Changes to a minibinder against a YdhG-like domain-containing protein

The target is a YdhG-like domain-containing protein from Bacillota.

Target sequence: MAFASIDDYINSLDENRKSCIYEFVAFMKTEFPKITPKICFAMPMWWVGVKMYDGYVGISAAKKHYSIHLHSEDYLSNLKNVLPKCNFGKRCINIEYGDEQTVSVVKQFVKDYFNSIL

Starting binder sequence: GYTVQYMEDKKGDYMVIPYDVETGELVKVKDPDYPGRDYEFTIPKEEVEGMSEEEIKAYALKKAIELIN

Predicted starting complex, target first:
């Protein structure tokens, strides 16, 4: 069953995973307070508009890593140039829990990405 | 079991994300360009031309099951 809210999503996680997801949600609330996240595709998501090509950011928790999802392949390609050793999918970067250096870089890219399309 | 959500992209193709119904966790899909790293796949619009929403979801789930590791 899909989660009913961001709080329900976070509360479903064990303590190690919960802290990483909560921290990213807090970051997005601080940087983009006018965007209310919602559960889409079984994960917390921030949407710029109604269509996915208007832009979005998502975060999902797996067992050994969490993923930041971005619609823009171009922005992820730029991020790959800065973080070439990181684990990338087509529209996501997979981040090991506790890798604070990687998430710090990713947060700056997410901030720049959303600022460029808002 | 598994299910999917999907959404149309700008070209009319479908981005599909499978997840585990019981846990709500996203499920990795086979992608030769991103082995072991992807949570999504694309269905070209031509493959589902003329299908209803119900038929598209069933097709997307069938494809997802073939691609799940």
């Amino acid at each position: 069953m899909a989660f009913a809210s961001i709080d329900d999503y976070i509360n479903s996680l064990d303590e190690n995973r919960k802290s990483c997801i909560y921290e990213f949600v807090a970051f997005m609330k601080t940087e983009f307070p006018k965007i209310t996240p919602k559960i889409c595709f079984a994960m917390p998501m921030w949407w710029v508009g109604v269509k996915m090509y208007d832009g979005y950011v998502g975060i999902s928790a797996a067992k050994k890593h969490y993923s930041i999802h971005l619609h823009s392949e171009d922005y992820l390609s730029n991020l790959k140039n800065v973080l070439p050793k990181c684990n990338f999918g087509k529209r996501c970067i997979n981040i090991e829990y506790g890798d604070e250096q990687t998430v710090s870089v990713v947060k700056q890219f997410v901030k720049d990405y959303f600022n460029s399309i808002l | 079991g598994y299910t999917v959500q999907y959404m149309e992209d700008k070209k009319g193709d479908y981005m599909v994300i499978p997840y585990d119904v019981e846990t709500g966790e996203l499920v990795k899909v086979k992608d030769p360009d991103y082995p072991g790293r992807d949570y999504e796949f694309t269905i070209p619009k031509e493959e589902v031309e003329g299908m209803s929403e119900e038929e598209i979801k069933a097709y997307a789930l069938k494809k997802a099951i073939e691609l799940i590791n």

All structures and effects on binding described here are computed predictions, not laboratory measurements.

1. The first candidate carries E8K/L26E, and its modelled interaction is much weaker than that of the starting design, which remains the baseline. In the baseline, binder loop residue Leu26 packs against target Met43 and Ser60, while Glu8, on the binder's first strand, only grazes target Met52. Placing a carboxylate against methionine is a plausible cost, but the candidate has no reliable bound arrangement in which to check this.

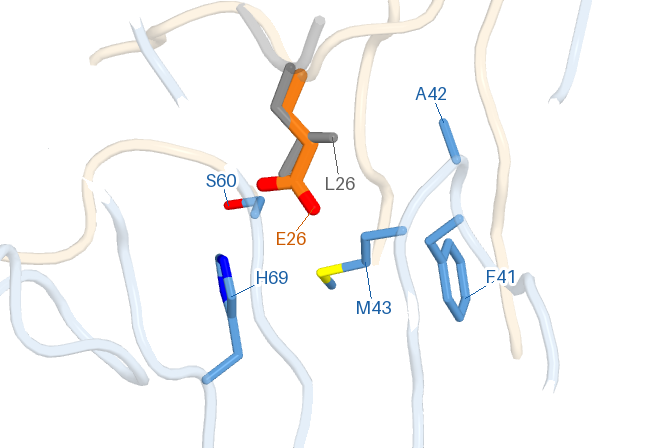
Binder change L26E on the baseline pose near target Met43 and Ser60, with the old side chain gray, the new one orange and target residues blue. Each close-up shows one of several predicted models, with close polar atoms joined by dashes; the discussion ignores those that don't recur across predictions.

2. Y19I/E25F makes the modelled interaction far weaker. Tyr19, on the binder's second strand, rests on target Ala42, and binder loop residue Glu25 forms a salt bridge with target Arg17. Phenylalanine cannot pair with that positive charge, and isoleucine lacks tyrosine's flat ring. Either loss could explain why the binder is no longer placed with confidence.

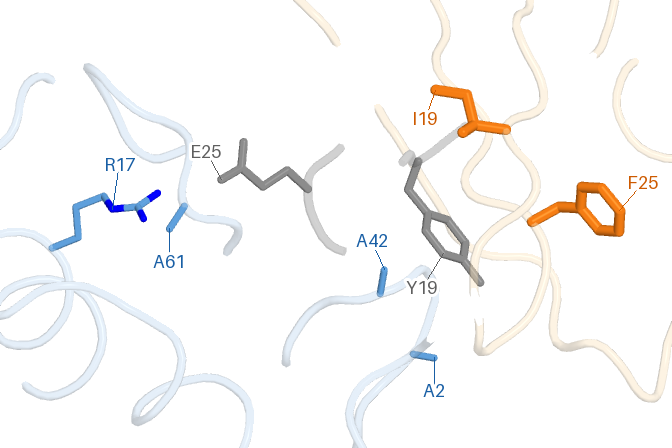
Binder changes Y19I/E25F on the baseline pose, with target Arg17 and Ala42.

3. With L26Y/Y34F, the modelled interaction weakens sharply and the binding mode becomes uncertain. Binder Tyr34 is a loop residue that lies against target Gly89 and Lys90, and phenylalanine removes only its hydroxyl. Tyrosine in place of binder Leu26 is the larger alteration and may crowd target Met43 and Ser60, although the two effects cannot be separated.

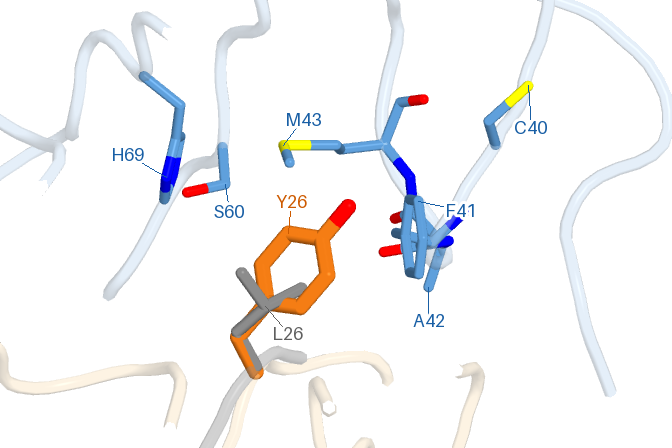
Binder change L26Y on the baseline pose, with target Ala42, Met43 and Ser60.

4. E8L/G24E gives a much weaker modelled interaction. Both binder positions are peripheral: Glu8 brushes target Met52, and loop residue Gly24 lightly touches target Phe3 and Ala42. Such slight contacts do not explain the result, and the new ones cannot be assigned. Glycine allows backbone angles that other residues disfavor, so the loop may depend on it for its shape.

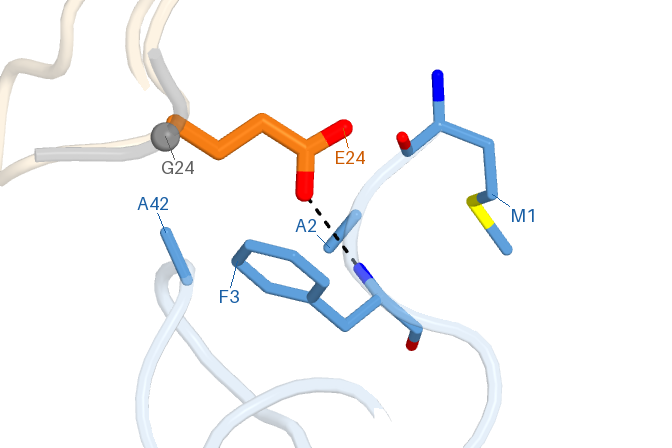
Binder change G24E, with target Phe3 and Ala42.

5. The modelled interaction for E8D/D9A is far weaker than the baseline's. On the binder's first strand, Asp9 packs against target Met52, which its neighbor Glu8 hardly reaches. The candidate shortens one acidic side chain and removes the other's carboxylate. Reduced packing around that methionine may contribute, but no dependable complex emerges to show it.

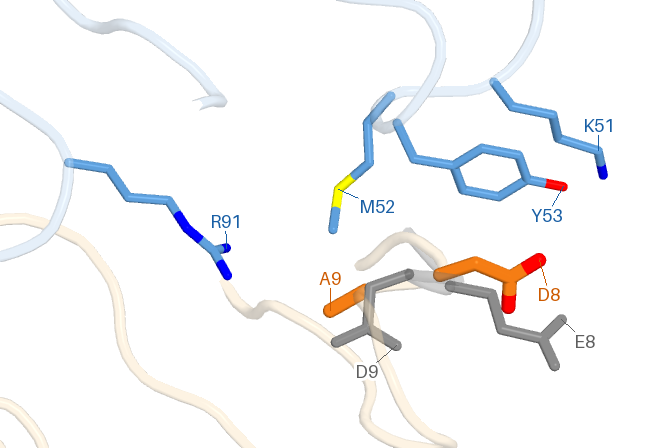
Binder changes E8D/D9A on the baseline pose, with target Lys51, Met52 and Tyr53.

6. M15H/I17K/Y39Q greatly weakens the modelled interaction, leaving the binder's position unresolved. On the binder's second strand, Met15 and Ile17 cover target Phe41, with Met15 also reaching target Met52. Binder loop residue Tyr39 hydrogen-bonds to target His65 and lies against target His69. Histidine and lysine probably suit the nonpolar patch poorly, while glutamine gives up aromatic packing elsewhere.

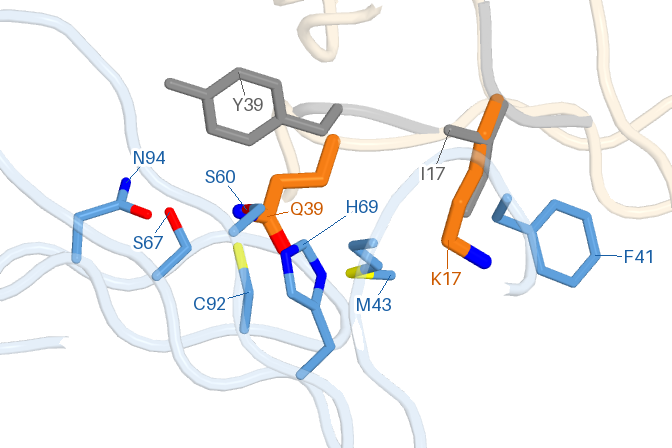
Binder changes I17K/Y39Q on the baseline pose, with target Phe41, Ser67 and His69.

7. For Y19W/E40W, the modelled interaction is much weaker and the new contacts are undefined. Binder loop residue Glu40 lies along target Arg91 and forms a salt bridge with it. Tryptophan can stack on arginine but cannot replace the charge pairing. The other tryptophan may be too bulky where binder Tyr19 meets target Ala42.

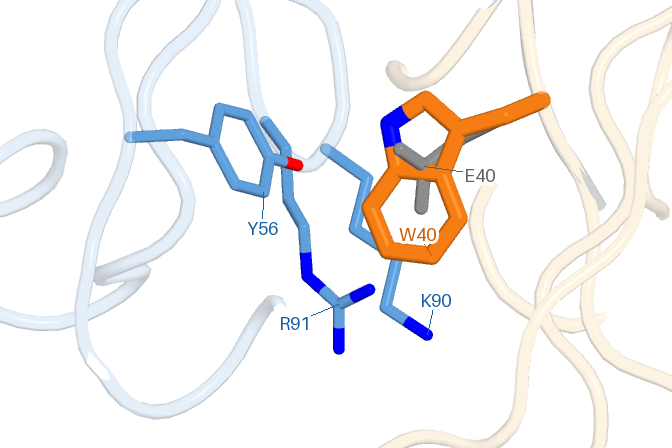
Binder change E40W on the baseline pose, with target Tyr56, Lys90 and Arg91.

8. Combining V21F/L26Y/Y34E leaves the modelled interaction far weaker, with no settled binding mode. Binder loop residue Val21 meets target Met1 through a hydrogen bond between backbones, which needs no particular side chain. The likelier costs are the loss of the binder's Tyr34 ring from target Gly89 and Lys90 and the extra bulk at binder position 26, though neither is tested alone.

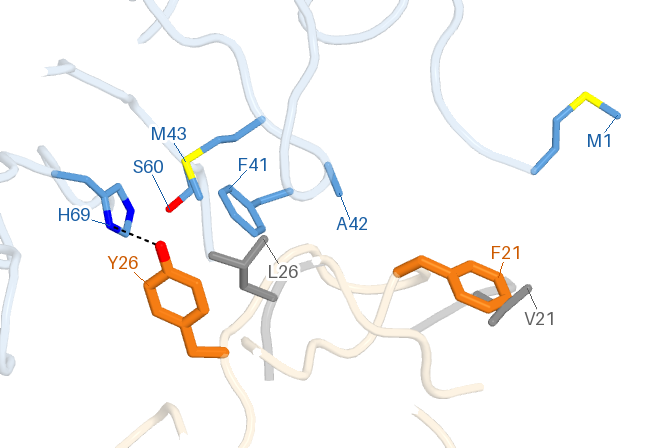
Binder changes V21F/L26Y, with target Met1, Met43 and Ser60.

9. Q5E/E8F/D38P produces a much weaker modelled interaction and no trustworthy placement. Gln5, on the binder's first strand, packs against target Phe41 and hydrogen-bonds to its backbone. Binder loop residue Asp38 sits against target Gly89 and Lys90, bonding to the lysine's backbone. Proline would remove that polar side chain and restrict the loop, but the changes at binder positions 5 and 8 could also contribute.

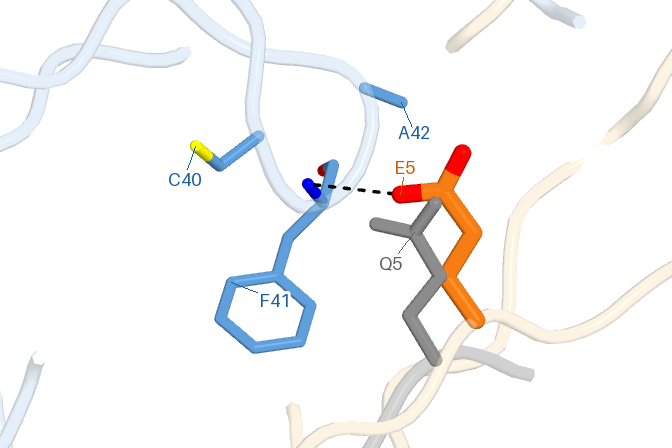
Binder change Q5E, with target Cys40, Phe41 and Ala42.

10. Under Y6W/Y19G/L26F, the modelled interaction becomes far weaker and its geometry uncertain. Binder Tyr6, on the first strand, only skims target Phe41. Glycine at binder position 19 removes the ring that covers target Ala42 and may destabilize the second strand. Phenylalanine at binder position 26 is nonpolar, but may fit target Met43 and Ser60 less well than leucine.

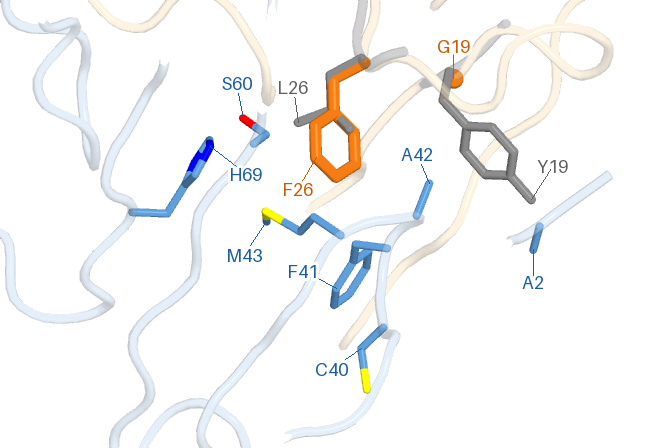
Binder changes Y19G/L26F on the baseline pose, with target Ala42, Met43 and Ser60.

11. V21K/N69Q makes the modelled interaction stronger, and this candidate becomes the baseline. The backbone hydrogen bond from binder Val21 to target Met1 disappears, and the new lysine finds no lasting partner. The binder's last residue has no stable target contact as either asparagine or glutamine. Binder Leu26 also loses its packing on target Met43, so the contacts do not explain the gain.

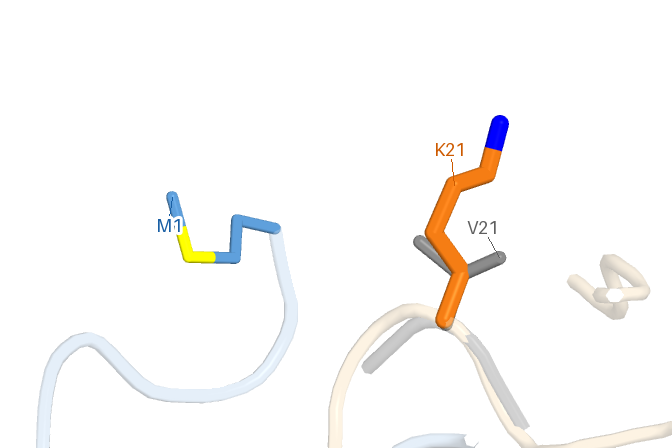
Binder change V21K, with target Met1.

12. With G24P/L26K/Y39L, the modelled interaction is much weaker than in the new baseline, and the binder cannot be placed reliably. Proline constrains the binder's loop at Gly24, and lysine adds charge where binder Leu26 meets target Ser60. Leucine at binder position 39 cannot reproduce tyrosine's hydrogen bond to target His65. Any of these could be responsible.

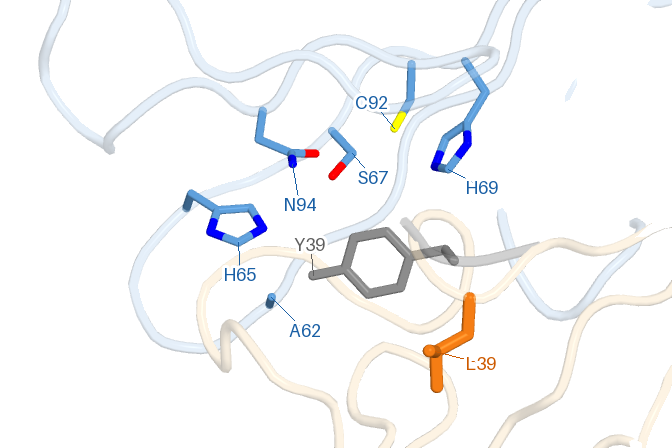
Binder change Y39L on the baseline pose, with target His65, Ser67 and His69.

13. The modelled interaction of M15Q/E40P is far weaker, with no clear bound arrangement. Glutamine is about as long as binder Met15 but presents a polar amide to target Phe41 and Met52. Proline removes the charge with which binder Glu40 pairs with target Arg91. Together with candidates 6 and 7, this suggests that the binder benefits from a nonpolar residue at 15 and an acidic one at 40.

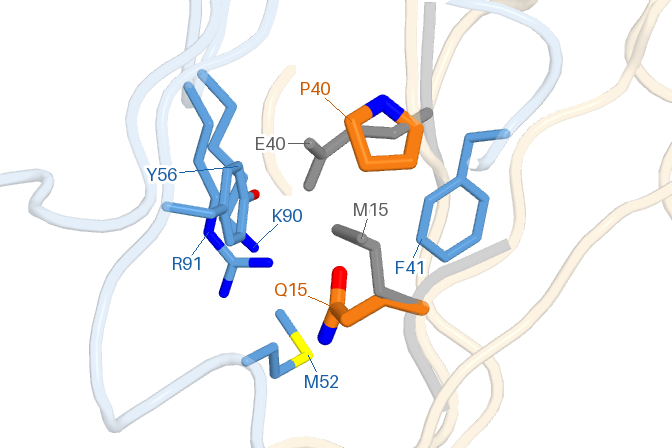
Binder changes M15Q/E40P on the baseline pose, with target Phe41, Met52 and Arg91.

14. Y6F/E25S/Y39L weakens the modelled interaction severely and leaves the new contacts unknown. Binder Tyr6, at the edge of target Phe41, loses only a hydroxyl. The other changes seem more costly: serine cannot sustain the salt bridge from binder Glu25 to target Arg17, and leucine lacks the hydroxyl and ring that binder Tyr39 offers target His65 and His69.

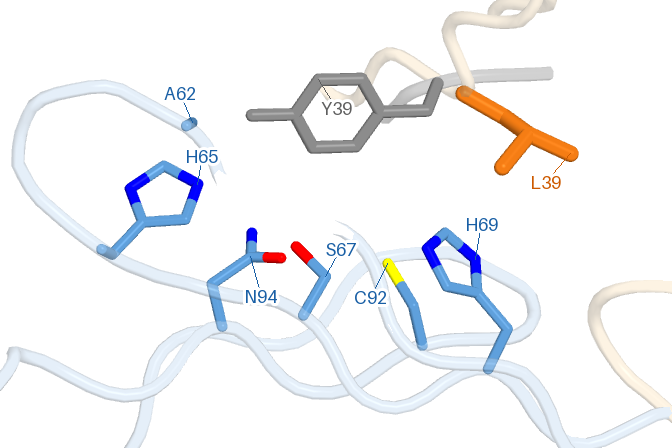
Binder change Y39L on the baseline pose, with target His65, His69 and Asn94.

15. For Q5I/E25D, the result is a much weaker modelled interaction with an unresolved pose. Isoleucine has no polar group to replace the hydrogen bond from binder Gln5 to the backbone of target Phe41. Aspartate preserves the charge of binder Glu25 but is one carbon shorter, so it may reach target Arg17 less easily.

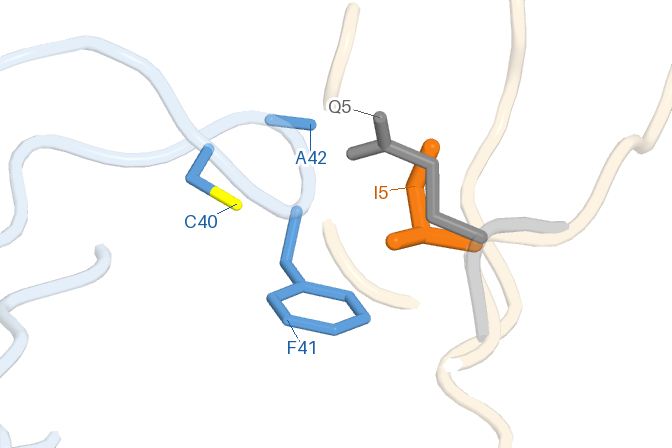
Binder change Q5I on the baseline pose, with target Cys40, Phe41 and Ala42.

16. Q5L/M15L/R37K yields a far weaker modelled interaction and no convincing complex. Leucine at binder position 5 again removes hydrogen-bonding ability, while at position 15 it alters the shape facing target Phe41 and Met52. Binder loop residue Arg37 packs against target Asn87 and Phe88, bonds to the latter's backbone, and uses its own backbone to bond to target Asn94. Lysine keeps the charge but may not keep this arrangement.

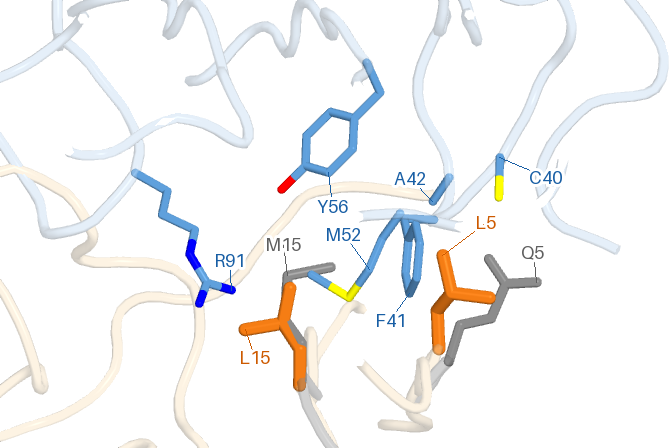
Binder changes Q5L/M15L on the baseline pose, with target Phe41 and Met52.

17. With Q5E/I68V, the modelled interaction grows stronger, and both changes enter the baseline. Binder Glu5 retains glutamine's packing on target Phe41 and its hydrogen bond to that residue's backbone, consistent with a preference for a polar tip over isoleucine or leucine. Binder position 68 has no persistent target contact before or after, and binder Met7 loses its packing on target Phe41, so the contacts leave the gain unexplained. Since candidate 9 also contains Q5E, its weakening more likely reflects E8F or D38P.

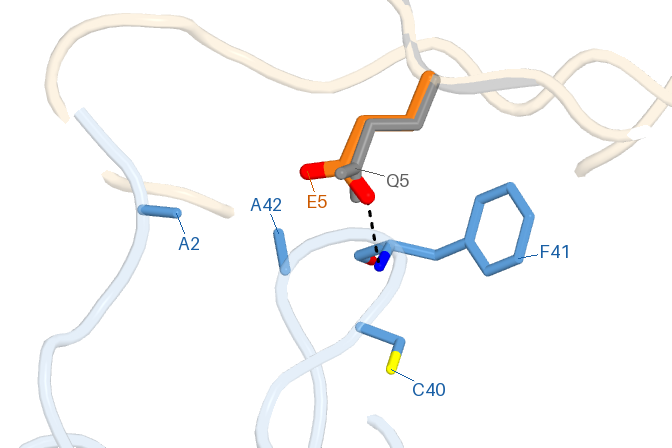
Binder change Q5E, with target Ala2, Cys40, Phe41 and Ala42.

18. T3D/Y6F/R37Q strengthens the modelled interaction and is carried forward. Binder Gln37 gives up arginine's contacts with target Phe88, keeps the packing on target Asn87 and the backbone bond to target Asn94, and adds a side-chain hydrogen bond to Asn94. An amide can both donate and accept hydrogen bonds, which may suit this site better than arginine or lysine. Binder Met7 regains target Phe41, and binder Asp38 and Glu40 gain packing on target Lys90. On the binder's first strand, position 3 still has no consistent contact and Phe6 still only grazes target Phe41. R37Q is therefore a plausible contributor, but its effect is not isolated.

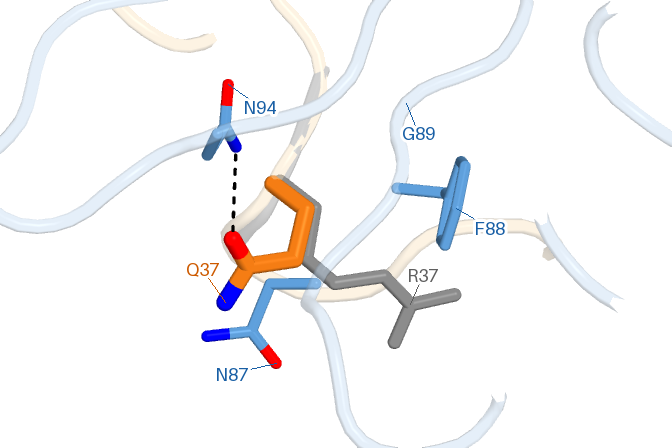
Binder change R37Q, with target Asn87, Phe88, Gly89 and Asn94.

The best design is candidate 18, which carries T3D/Q5E/Y6F/V21K/R37Q/I68V/N69Q. Its modelled interaction is far stronger than that of the starting design, and its interface is predicted with confidence.

Final binder sequence: GYDVEFMEDKKGDYMVIPYDKETGELVKVKDPDYPGQDYEFTIPKEEVEGMSEEEIKAYALKKAIELVQ

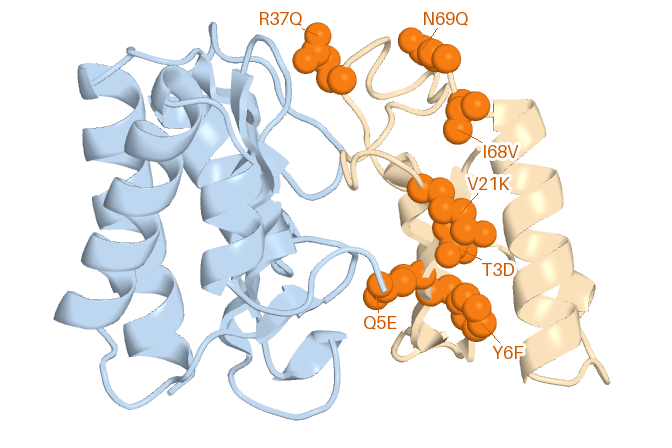
The final complex, with the target pale blue, the binder pale orange and side chains that differ from the start as orange spheres.

The predictions favor a binder whose strands present a nonpolar face to target Phe41 and Met52. Binder Met7, Met15 and Ile17 supply it, with Met7 also reaching target Trp47. Beside them, binder position 5 appears to need a polar side chain, glutamate or glutamine, that can bond to the backbone of target Phe41. Further packing comes from binder Lys10 on target Tyr53, binder Tyr19 on target Ala2 and Ala42, and binder Leu26 on target Ala42 and Ser60.

In the loops, the predictions favor acidic binder residues at 25 and 40, opposite target Arg17 and Arg91 respectively, and an amide at binder position 37 for target Asn94. Binder Tyr34 and Asp38 cover target Gly89 and Lys90, with the aspartate bonding to the lysine's backbone, and binder Tyr39 provides a hydrogen bond to target His65.

Because every candidate combines changes, the preferences at single positions remain inferences. The predictions disfavor candidates that make the nonpolar face polar, put an aliphatic residue at binder position 5 or 39, replace binder Leu26 with an aromatic or charged residue, disturb either salt bridge, or introduce proline into the contacting loops. They favor keeping binder Tyr19 and Gly24 and preserving the existing packing and charge pairs, with variation confined to compatible polar side chains and positions that make little side-chain contact with the target.